The starting design is an antibody Fv, made of a VH and a VL chain, set against a bacterial Sel1 repeat family protein.

Target sequence: MNNYTKTLADGLSAYEQRNYKQAAEIWAVLANQGDAEAQFSLGVMFKNGIGVPQNDTEAMGWLRKSADQNHEHAKLIVDVIDRESEDNVPVPPQS

Starting design: VH: EVQLVQSGAEVKKPGASVKVSCKASGYLYSDPIIYWVRQAPGQGLEWIGEIILLNNKKNFNEKFKSRATLTVDTSTSTAYLELSSLRSEDTAVYYCARDGDVQYWGQGTLVTVSS VL: DIQMTQSPSSLSASVGDRVTITCKASQNNVYGFAWFQQKPGKAPKGLIYSADTLQSGVPSRFSGSGSGTDFTLTISSLQPEDFATYYCQQYEDFLYTFGQGTKVEIK

The predicted pose of the binder on its target:
């Protein structure tokens, strides 16, 4: 028997109903338990400031954990964000 | 700050299709809910449909379900609405919006359908 | 299908007036009820979400109330920048539905 009272689907249902704070709370529990899908979802919520205060550091932390577990969408998003960071690195003075 | 920038105005003939783009700037389209609304001249707002990026789930107003296609290219942070089999009553300003605690709206795209 | 009926469809008011706009839904609503403001030539702007929660940056003279099928937007003291069209929106059963709008005009 599962000891948890909430599932991924419960978080998604709250999210679809626009109860973003509850969705983030549900997914945070599952993300801390290692669930890659919950880590992805929570990371995106922090990235966009939906249901939680916007926070790039928290977002990347969760997204990288999800990507490290081969979550395909998380890998794509981390790759895009990493490429944007490289493109914005200041070019050292020349000559 | 999030800003949604839509493609320019379109003029189409009846029976054609139109594809309106909606690009986010300032943030990636990572997992918001994107929805589309239109407003005919002098009329109110009419919801077309939405895409929930988290699970790629799409929901439509039944009026548009057979003619509307919603897509997102996450690599360019661009959402698309394609509406086919255009009629003169499809003439409207089309808006994209990002749902959330704070909602962000695009500037609108005028689509004119005339013979 | 959920249908939203706004009342009134238009009203004339003076700066400083208290303005009340109502929406009646055809079905009960638990979440996703919102109010929007739209000025001519502009995209709609969100005011209230979850029936009674003021969006960040919206003046405190705006307030929302109601539950079930009956919802109200109140502007406690109308300002010159508040002359606009106001829409209610409901989300339920994977559908957004907008009210037909209430145009608030200068008396």
């Amino acid at each position: 028997m599962n000891n948890y009272t909430k599932t991924l689907a419960d978080g998604l249902s709250a999210y679809e109903q626009r109860n973003y704070k509850q969705a983030a709370e549900i997914w945070a529990v599952l993300a801390n338990q290692g669930d890659a899908e919950a880590q992805f979802s929570l990371g995106v919520m922090f990235k966009n400031g939906i249901g939680v205060p916007q926070n790039d550091t928290e977002a990347m932390g969760w997204l990288r954990k999800s990507a490290d577990q081969n979550h395909e969408h998380a890998k794509l998003i981390v790759d895009v964000i990493d490429r944007e960071s490289e493109d914005n690195v200041p070019v050292p003075p020349q000559s | 700050e999030v800003q949604l920038v839509q493609s320019g105005a379109e003029v189409k003939k009846p029976g054609a299709s139109v594809k309106v783009s909606c690009k986010a700037s300032g943030y990636l389209y990572s997992d918001p809910i994107i929805y589309w609304v239109r407003q005919a001249p002098g009329q109110g707002l009419e919801w077309i449909g939405e895409i929930i990026l988290l699970n790629n789930k799409k929901n439509f107003n039944e009026k548009f379900k057979s003619r509307a296609t919603l897509t997102v290219d996450t690599s360019t942070s661009t959402a698309y609405l394609e509406l086919s089999s255009l009629r003169s009553e499809d003439t409207a300003v089309y808006y994209c919006a990002r749902d959330g605690d704070v909602q962000y709206w695009g500037q609108g795209t005028l689509v004119t359908v005339s013979s | 299908d959920i249908q939203m009926t706004q009342s009134p469809s238009s009203l004339s008011a003076s700066v400083g007036d208290r303005v009340t706009i109502t929406c009646k839904a055809s079905q009960n609503n638990v979440y996703g009820f919102a109010w929007f403001q739209q000025k001519p030539g502009k995209a709609p702007k969100g005011l209230i979400y979850s029936a009674d929660t003021l969006q960040s940056g919206v003046p405190s003279r705006f307030s929302g109330s109601g539950s079930g099928t009956d919802f109200t937007l109140t502007i406690s003291s109308l300002q010159p920048e508040d002359f606009a069209t106001y829409y209610c929106q409901q989300y339920e059963d994977f559908l957004y539905t907008f009210g037909q709008g209430t145009k608030v005009e200068i008396k």

Numbering runs sequentially along each chain. Binder residues are marked VH or VL, and all others belong to the target. Every structure and binding outcome here is a computer prediction, with nothing measured.

The Fv closes around R18, in a target loop. VH E50 and VH D99 form salt bridges with this arginine, VL Y91 and VL Y96 hydrogen-bond to it, and VH I33 packs against it and Y15. Nearby, VH K57 pairs with E16, which VL F94 also touches. CDR-H1 and CDR-H2 lie along the target's helices, with VH L28 on I81, VH D31 against Y15 and V44, and VH L54 on W27 and F40. CDR-H3 reaches Y20, I50 and G51.

Each step is compared with the baseline, the best design up to that point.

## Step 1: VH position 54

If VH L54Q is introduced, binding is predicted to weaken. The leucine in CDR-H2 rests on the aromatic rings of W27 and F40. Glutamine has similar reach but ends in a polar amide, probably a poor partner for that hydrophobic surface. The variant cannot be placed reliably, so its contacts are unknown, and the leucine stays.

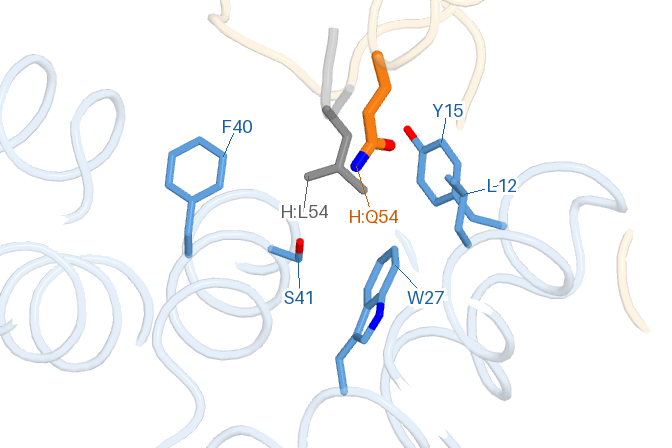
VH L54Q near L12, W27 and F40, with the old side chain in gray, the new one in orange and target residues in blue. These views use one predicted model apiece and draw its polar contacts as dashes; some don't hold up in repeat predictions, and the text doesn't count them.

## Step 2: Along CDR-H1

As a variant of the baseline, VH Y27T/D31N/P32L/I33P is a weaker predicted binder. VH Y27 and VH P32 only graze the target, whereas VH D31 hydrogen-bonds to Y15 through its backbone and VH I33 packs on Y15 and R18. Moving a proline could reshape this loop, but without a trustworthy pose or separate tests, no single substitution can be blamed. None is kept.

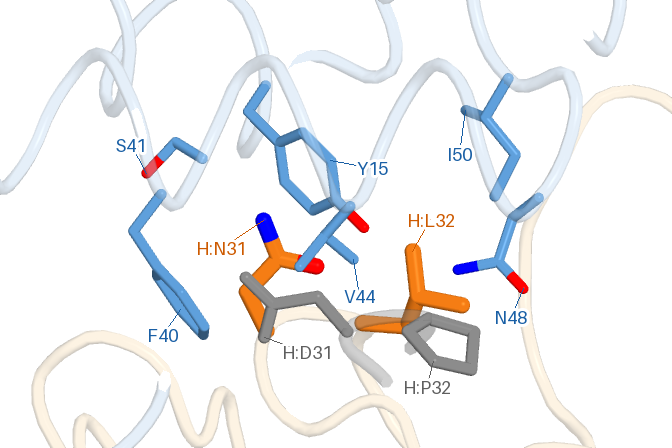
VH D31N and VH P32L near Y15, V44, N48 and I50.

## Step 3: VH 28, 55 and 99, and VL 96

Following VH L28F/N55T/D99H and VL Y96R, the complex shows greatly impaired predicted binding, and no dependable pose emerges. The original VH L28 and VH N55 pack on I81 and L12, while VH D99 and VL Y96 both hold R18. Removing an acid and adding a positive charge beside that arginine is a plausible cause, though the effects cannot be separated. The baseline stands.

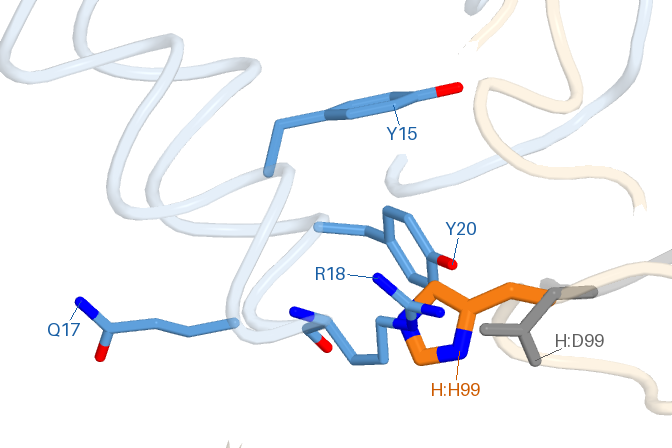
VH D99H near R18 and Y20, with the variant laid onto the earlier design's pose.

## Step 4: VH position 32

Under VH P32A, the modelled interface is about as strong as before. Proline lightly touches Y15, N48 and I50, and alanine brushes only Y15. Elsewhere, VH Y27 gains packing on K47 and I81 while VH R98 loses its packing on I50. These shifts may offset each other, and the proline ring appears dispensable. With no gain, the baseline is unchanged.

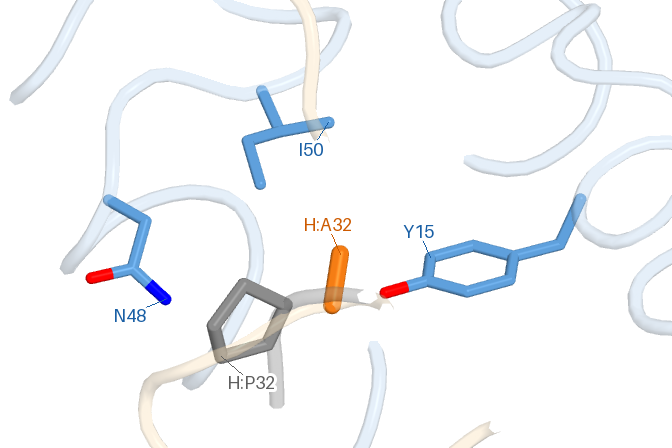
VH P32A beside Y15, N48 and I50.

## Step 5: VH 28, 54 and 99, and VL 96

For VH L28R/L54H/D99E with VL Y96F, predicted binding deteriorates. The leucines that pack on I81 and on W27 and F40 give way to more polar residues. At R18, the acid of VH D99 grows longer and VL Y96 loses its hydrogen-bonding hydroxyl. Any of these could matter, and the pose is too uncertain to tell which. The set is dropped.

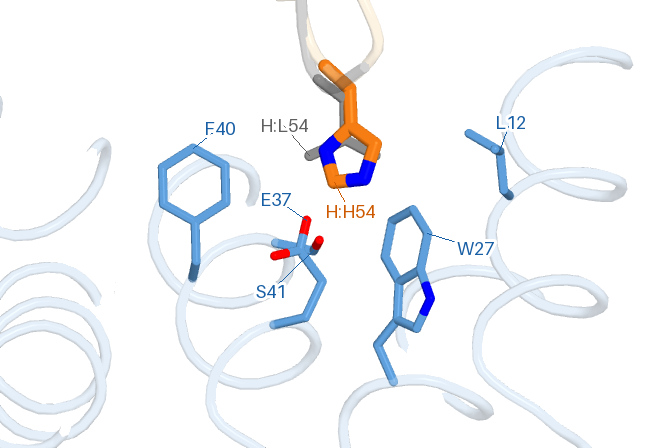
VH L54H near L12, W27, E37 and F40.

## Step 6: VH position 54

Carrying VH L54V, the binder is expected to attach far less firmly, and it finds no convincing placement. Valine is hydrophobic, but it is shorter than leucine and branches next to the backbone, so it may fall short of W27 and F40. Taken with the glutamine result, this suggests that the site needs both nonpolar character and reach. Leucine remains.

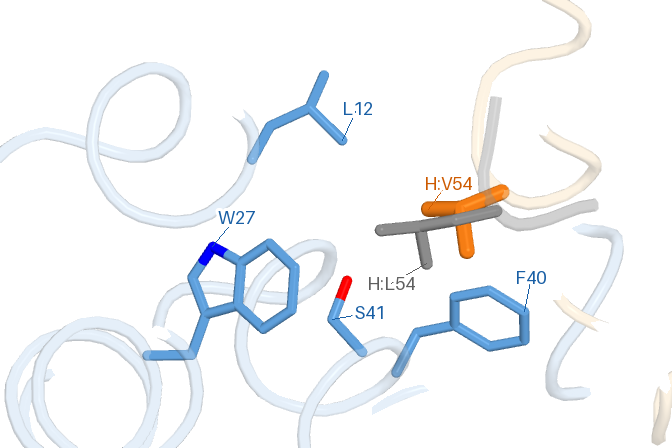
VH L54V facing L12, W27 and F40.

## Step 7: VH position 57

If VH K57Y is made, the prediction is a large loss of binding. The lysine forms a salt bridge with E16, which a neutral tyrosine cannot reproduce. The bulky ring may also be hard to accommodate, although there is no reliable pose to check. The lysine is retained.

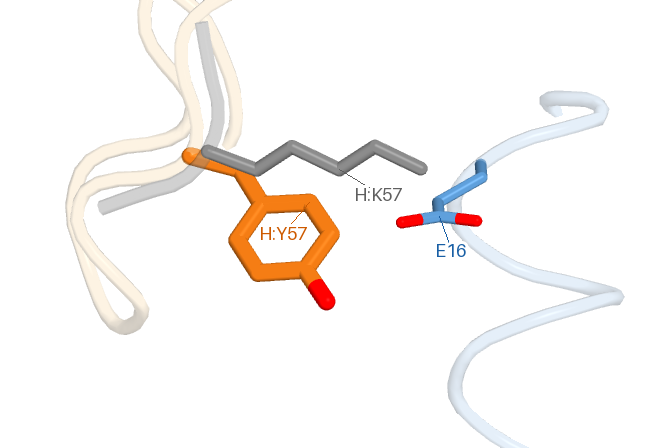
VH K57Y beside E16, with the variant laid onto the earlier design's pose.

## Step 8: VL position 94

Compared with the baseline, VL F94G is a stronger predicted binder. The phenylalanine in CDR-L3 packs against E16, whereas glycine makes no lasting target contact, and VH R98 also loses its packing on I50. Lost contacts do not explain a gain. Perhaps the ring crowds a charged residue, or glycine lets the loop relax. VL F94G joins the baseline.

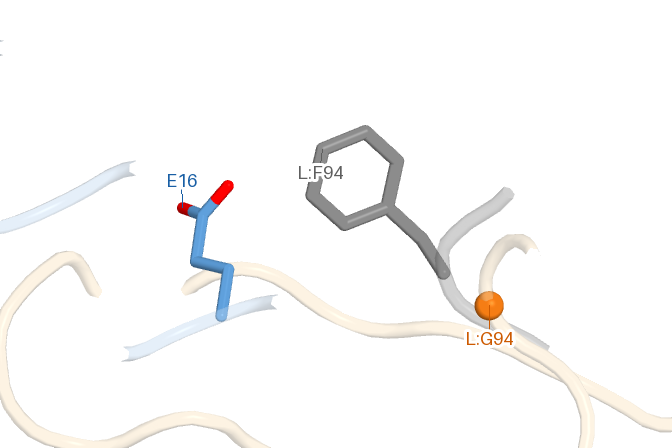
VL F94G next to E16.

## Step 9: VH position 32

Following VH P32F, the complex shows essentially unchanged predicted binding. In the current baseline, proline packs on I50. Phenylalanine extends that packing to Y15 and V44, and VH D101 gains contact with Y20. Since neither alanine nor phenylalanine makes a clear difference, this position seems tolerant of size, and extra contact need not pay. Proline stays.

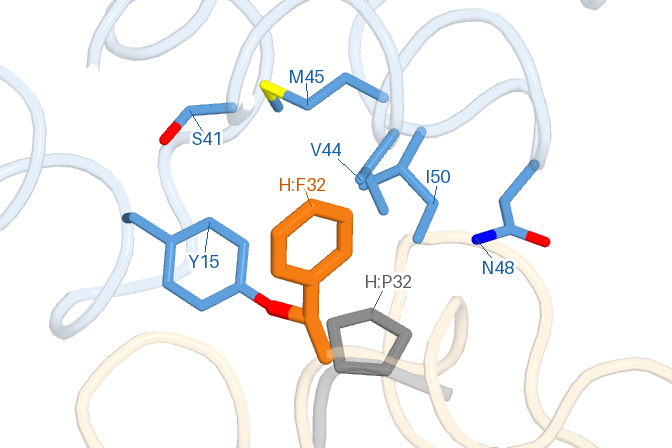
VH P32F among Y15, V44, N48 and I50.

## Step 10: VH position 98

Under VH R98D, the computed interface becomes much weaker and the pose is unresolved. The arginine only skims N48 and I50 in this baseline, too little to account for such a loss. It sits at the base of CDR-H3, so reversing its charge might disturb the loop that presents VH D99 to R18. The substitution is discarded.

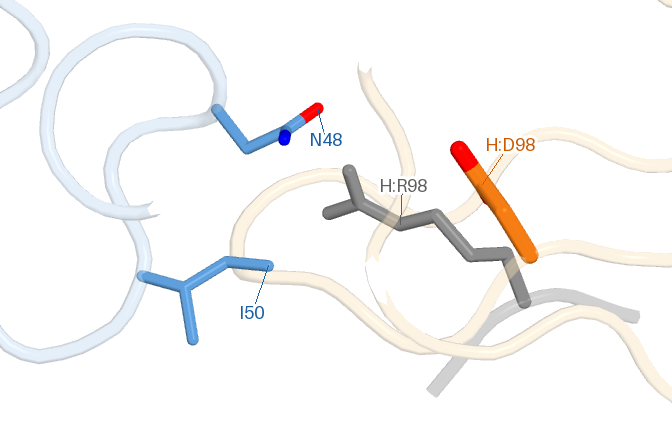
VH R98D near N48 and I50.

## Step 11: VH position 31

With VH D31G, predicted binding improves over the baseline. By now the aspartate has lost the backbone hydrogen bond to Y15 seen in the starting design and makes only glancing contact with N48. Glycine restores that bond, and VH P32 gains packing on N48. Removing the side chain probably lets the backbone settle against the helices. VH D31G is carried forward.

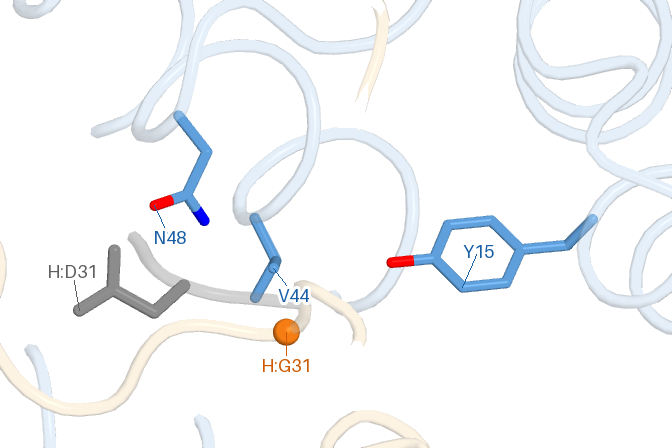
VH D31G near Y15, V44 and N48, with the old binder laid onto the new pose.

## Step 12: VL position 31

Carrying VL Y31L, the binder is predicted to hold the target less firmly. The tyrosine in CDR-L1 packs on N19, next to R18, while leucine merely brushes Q17. A long, flat ring seems to reach this polar loop better than a short aliphatic branch does. The baseline keeps its tyrosine.

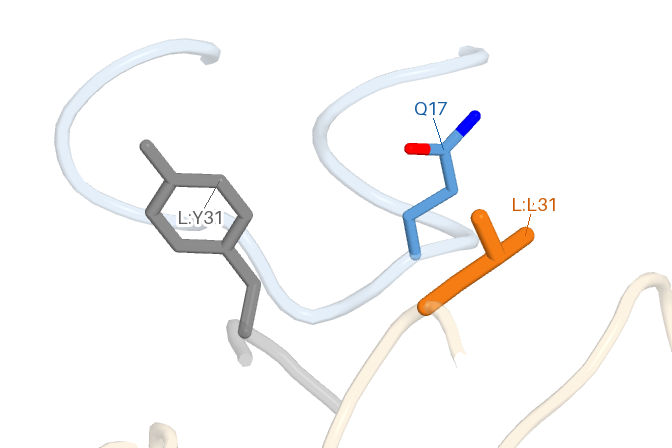
VL Y31L near Q17, with the old binder laid onto the new pose.

## Step 13: VH position 31

If VH G31E is introduced, the computed verdict is impaired binding. The backbone hydrogen bond to Y15 disappears, glutamate only grazes N48, and VH P32 no longer packs on N48. This closely reverses step 11, supporting the idea that an acidic side chain here hinders the loop's approach. Glycine is kept.

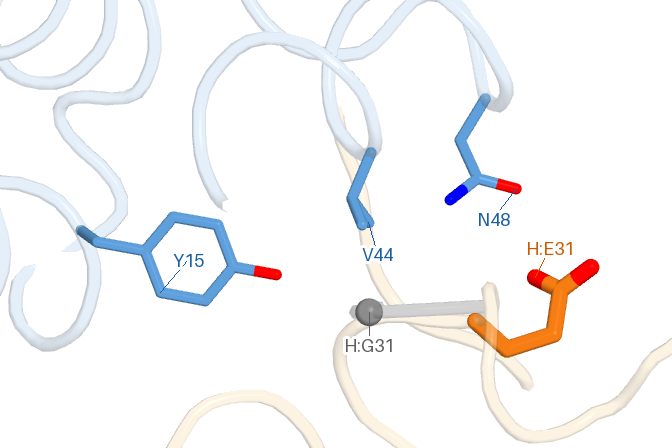
VH G31E beside Y15, V44 and N48.

## Step 14: VH position 57

Set against the baseline, VH K57L is a weaker binder in the model. Leucine stays in faint contact with E16, but the salt bridge is gone. Aromatic and aliphatic replacements have now each lost ground, which points to the positive charge as the useful feature. Lysine stays in place.

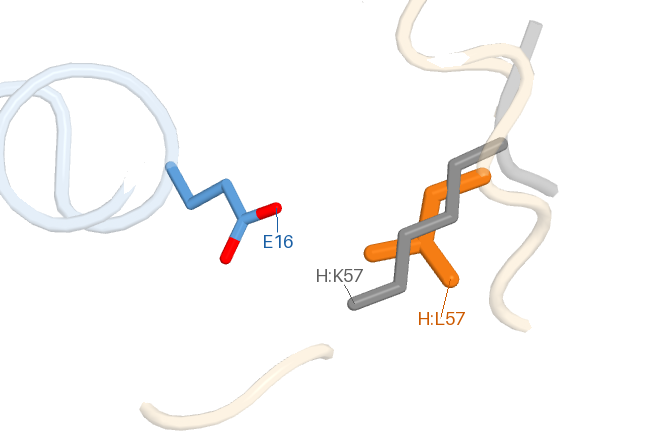
VH K57L facing E16.

## Step 15: VH position 29

Following VH Y29F, the complex shows improved predicted binding. The tyrosine packs on I77 and V80, yet phenylalanine, lacking only the hydroxyl, has no persistent target contact. Its neighbors gain instead: VH Y27 packs on N48, and VH L28 on V44 and K47. The benefit therefore seems to come from a reseating of CDR-H1. VH Y29F enters the baseline.

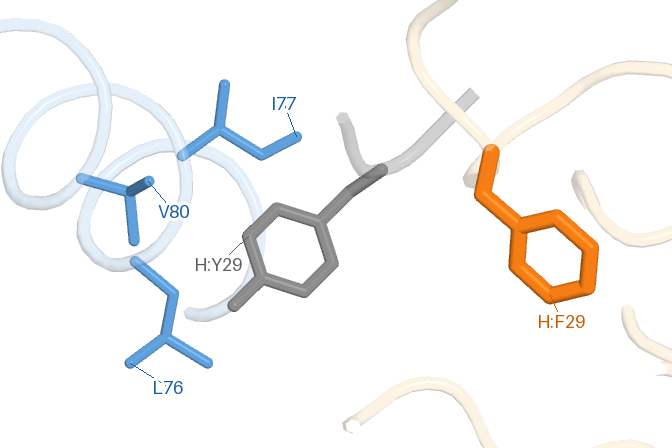
VH Y29F near L76, I77 and V80.

## Step 16: VL position 30

Under VL V30D, the predicted interface becomes neither clearly stronger nor weaker. Neither valine nor aspartate keeps in contact with the target, which probably explains why so marked a change in chemistry matters so little. The valine is left as it is.

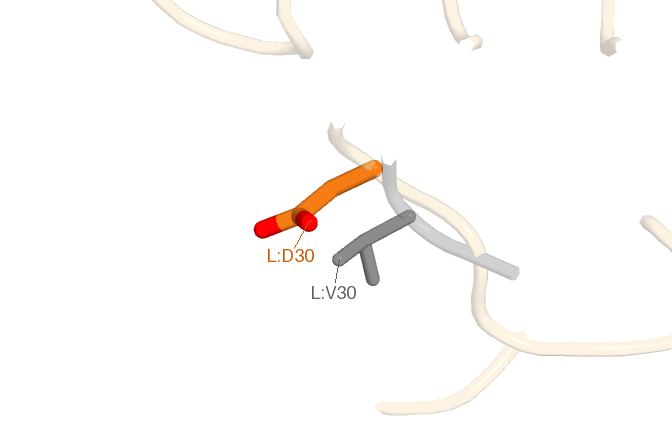
VL V30D, with no target residue close enough to be drawn.

## Step 17: VH 28, 30 and 32, and VL 55

For VH L28I/S30I/P32A with VL Q55E, predicted binding improves. VH I28 preserves the leucine's packing on V44, K47 and I77 and its backbone hydrogen bond to N48. Where VH S30 only skims V44, N48 and I77, isoleucine packs on F40 and H73. VH A32 touches N48 and I50 more lightly than proline does, and VH G31 gains a backbone hydrogen bond to N48. VL position 55 has no stable target contact before or after.

The new hydrophobic packing and backbone bond are plausible contributors, but no variant isolates the source of the gain. All the substitutions are carried forward together.

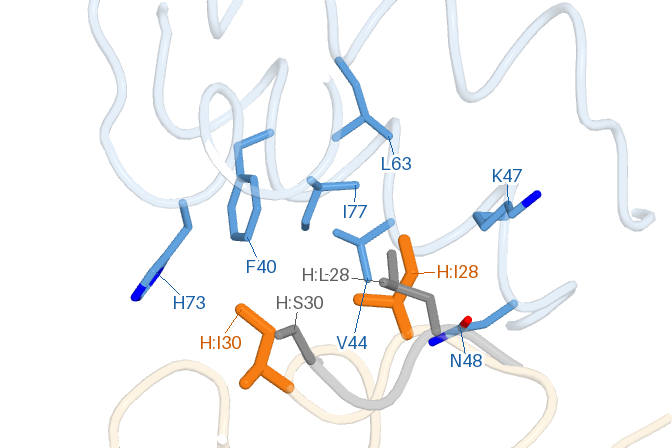
VH L28I and VH S30I among F40, V44, K47, N48, H73 and I77.

## Step 18: VH position 31

Carrying VH G31D, the binder is expected to attach much less firmly. Glycine hydrogen-bonds through its backbone to Y15 and N48. Aspartate still bonds to Y15 and packs on V44, and VH I33 gains packing on Y20, but the bond to N48 is lost. As in steps 11 and 13, an acid fares worse than glycine, probably because it interferes with a close backbone fit. Glycine remains.

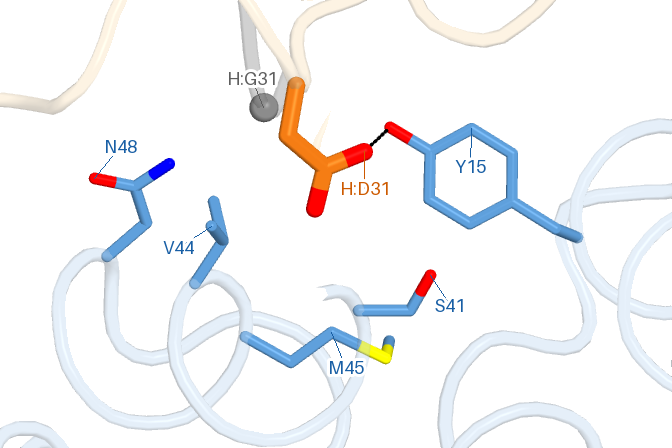
VH G31D near Y15, V44 and N48.

## What this target wants

The best design comes from step 17 and carries VH L28I/Y29F/S30I/D31G/P32A with VL Q55E/F94G. Its interface is confidently modelled, and its predicted binding is far better than that of the starting design.

Final design: VH: EVQLVQSGAEVKKPGASVKVSCKASGYIFIGAIIYWVRQAPGQGLEWIGEIILLNNKKNFNEKFKSRATLTVDTSTSTAYLELSSLRSEDTAVYYCARDGDVQYWGQGTLVTVSS VL: DIQMTQSPSSLSASVGDRVTITCKASQNNVYGFAWFQQKPGKAPKGLIYSADTLESGVPSRFSGSGSGTDFTLTISSLQPEDFATYYCQQYEDGLYTFGQGTKVEIK

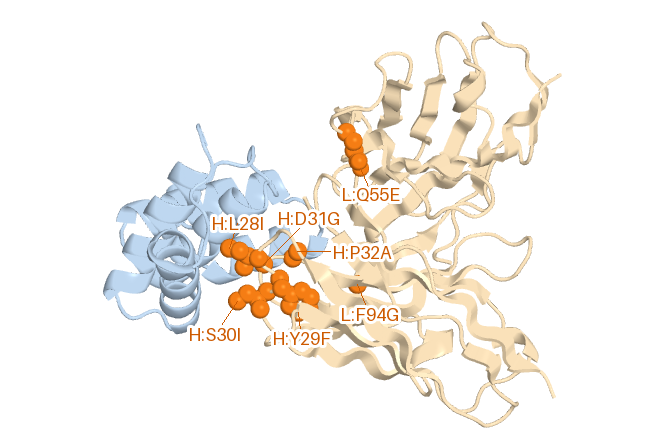
The whole final complex, with the target in pale blue, the binder in pale orange and side chains that differ from the start as orange spheres.

The predictions favor surrounding R18 with acids at VH 50 and 99 and hydrogen-bonding tyrosines at VL 91 and 96, though none of these is tested alone. They also favor a positive charge at VH 57 for E16, a tyrosine at VL 31 for N19, and keeping VH R98 at the base of CDR-H3.

Along the helices, the preference is for well-fitted nonpolar side chains: leucine at VH 54 against W27 and Y15, and, as part of a group, isoleucines at VH 28 and 30 against V44, I77, F40 and H73. Glycine at VH 31 appears to let the backbone bond to Y15 and N48. Phenylalanine at VH 29 and glycine at VL 94 are favored despite making no lasting contact themselves, while VH 32 and VL 30 tolerate the single substitutions tried.

The predictions argue against acids at VH 31 or 98, neutral replacements for VH K57, a polar or shorter side chain at VH 54, and leucine at VL 31. They give no reason to add bulk simply to touch more of the target.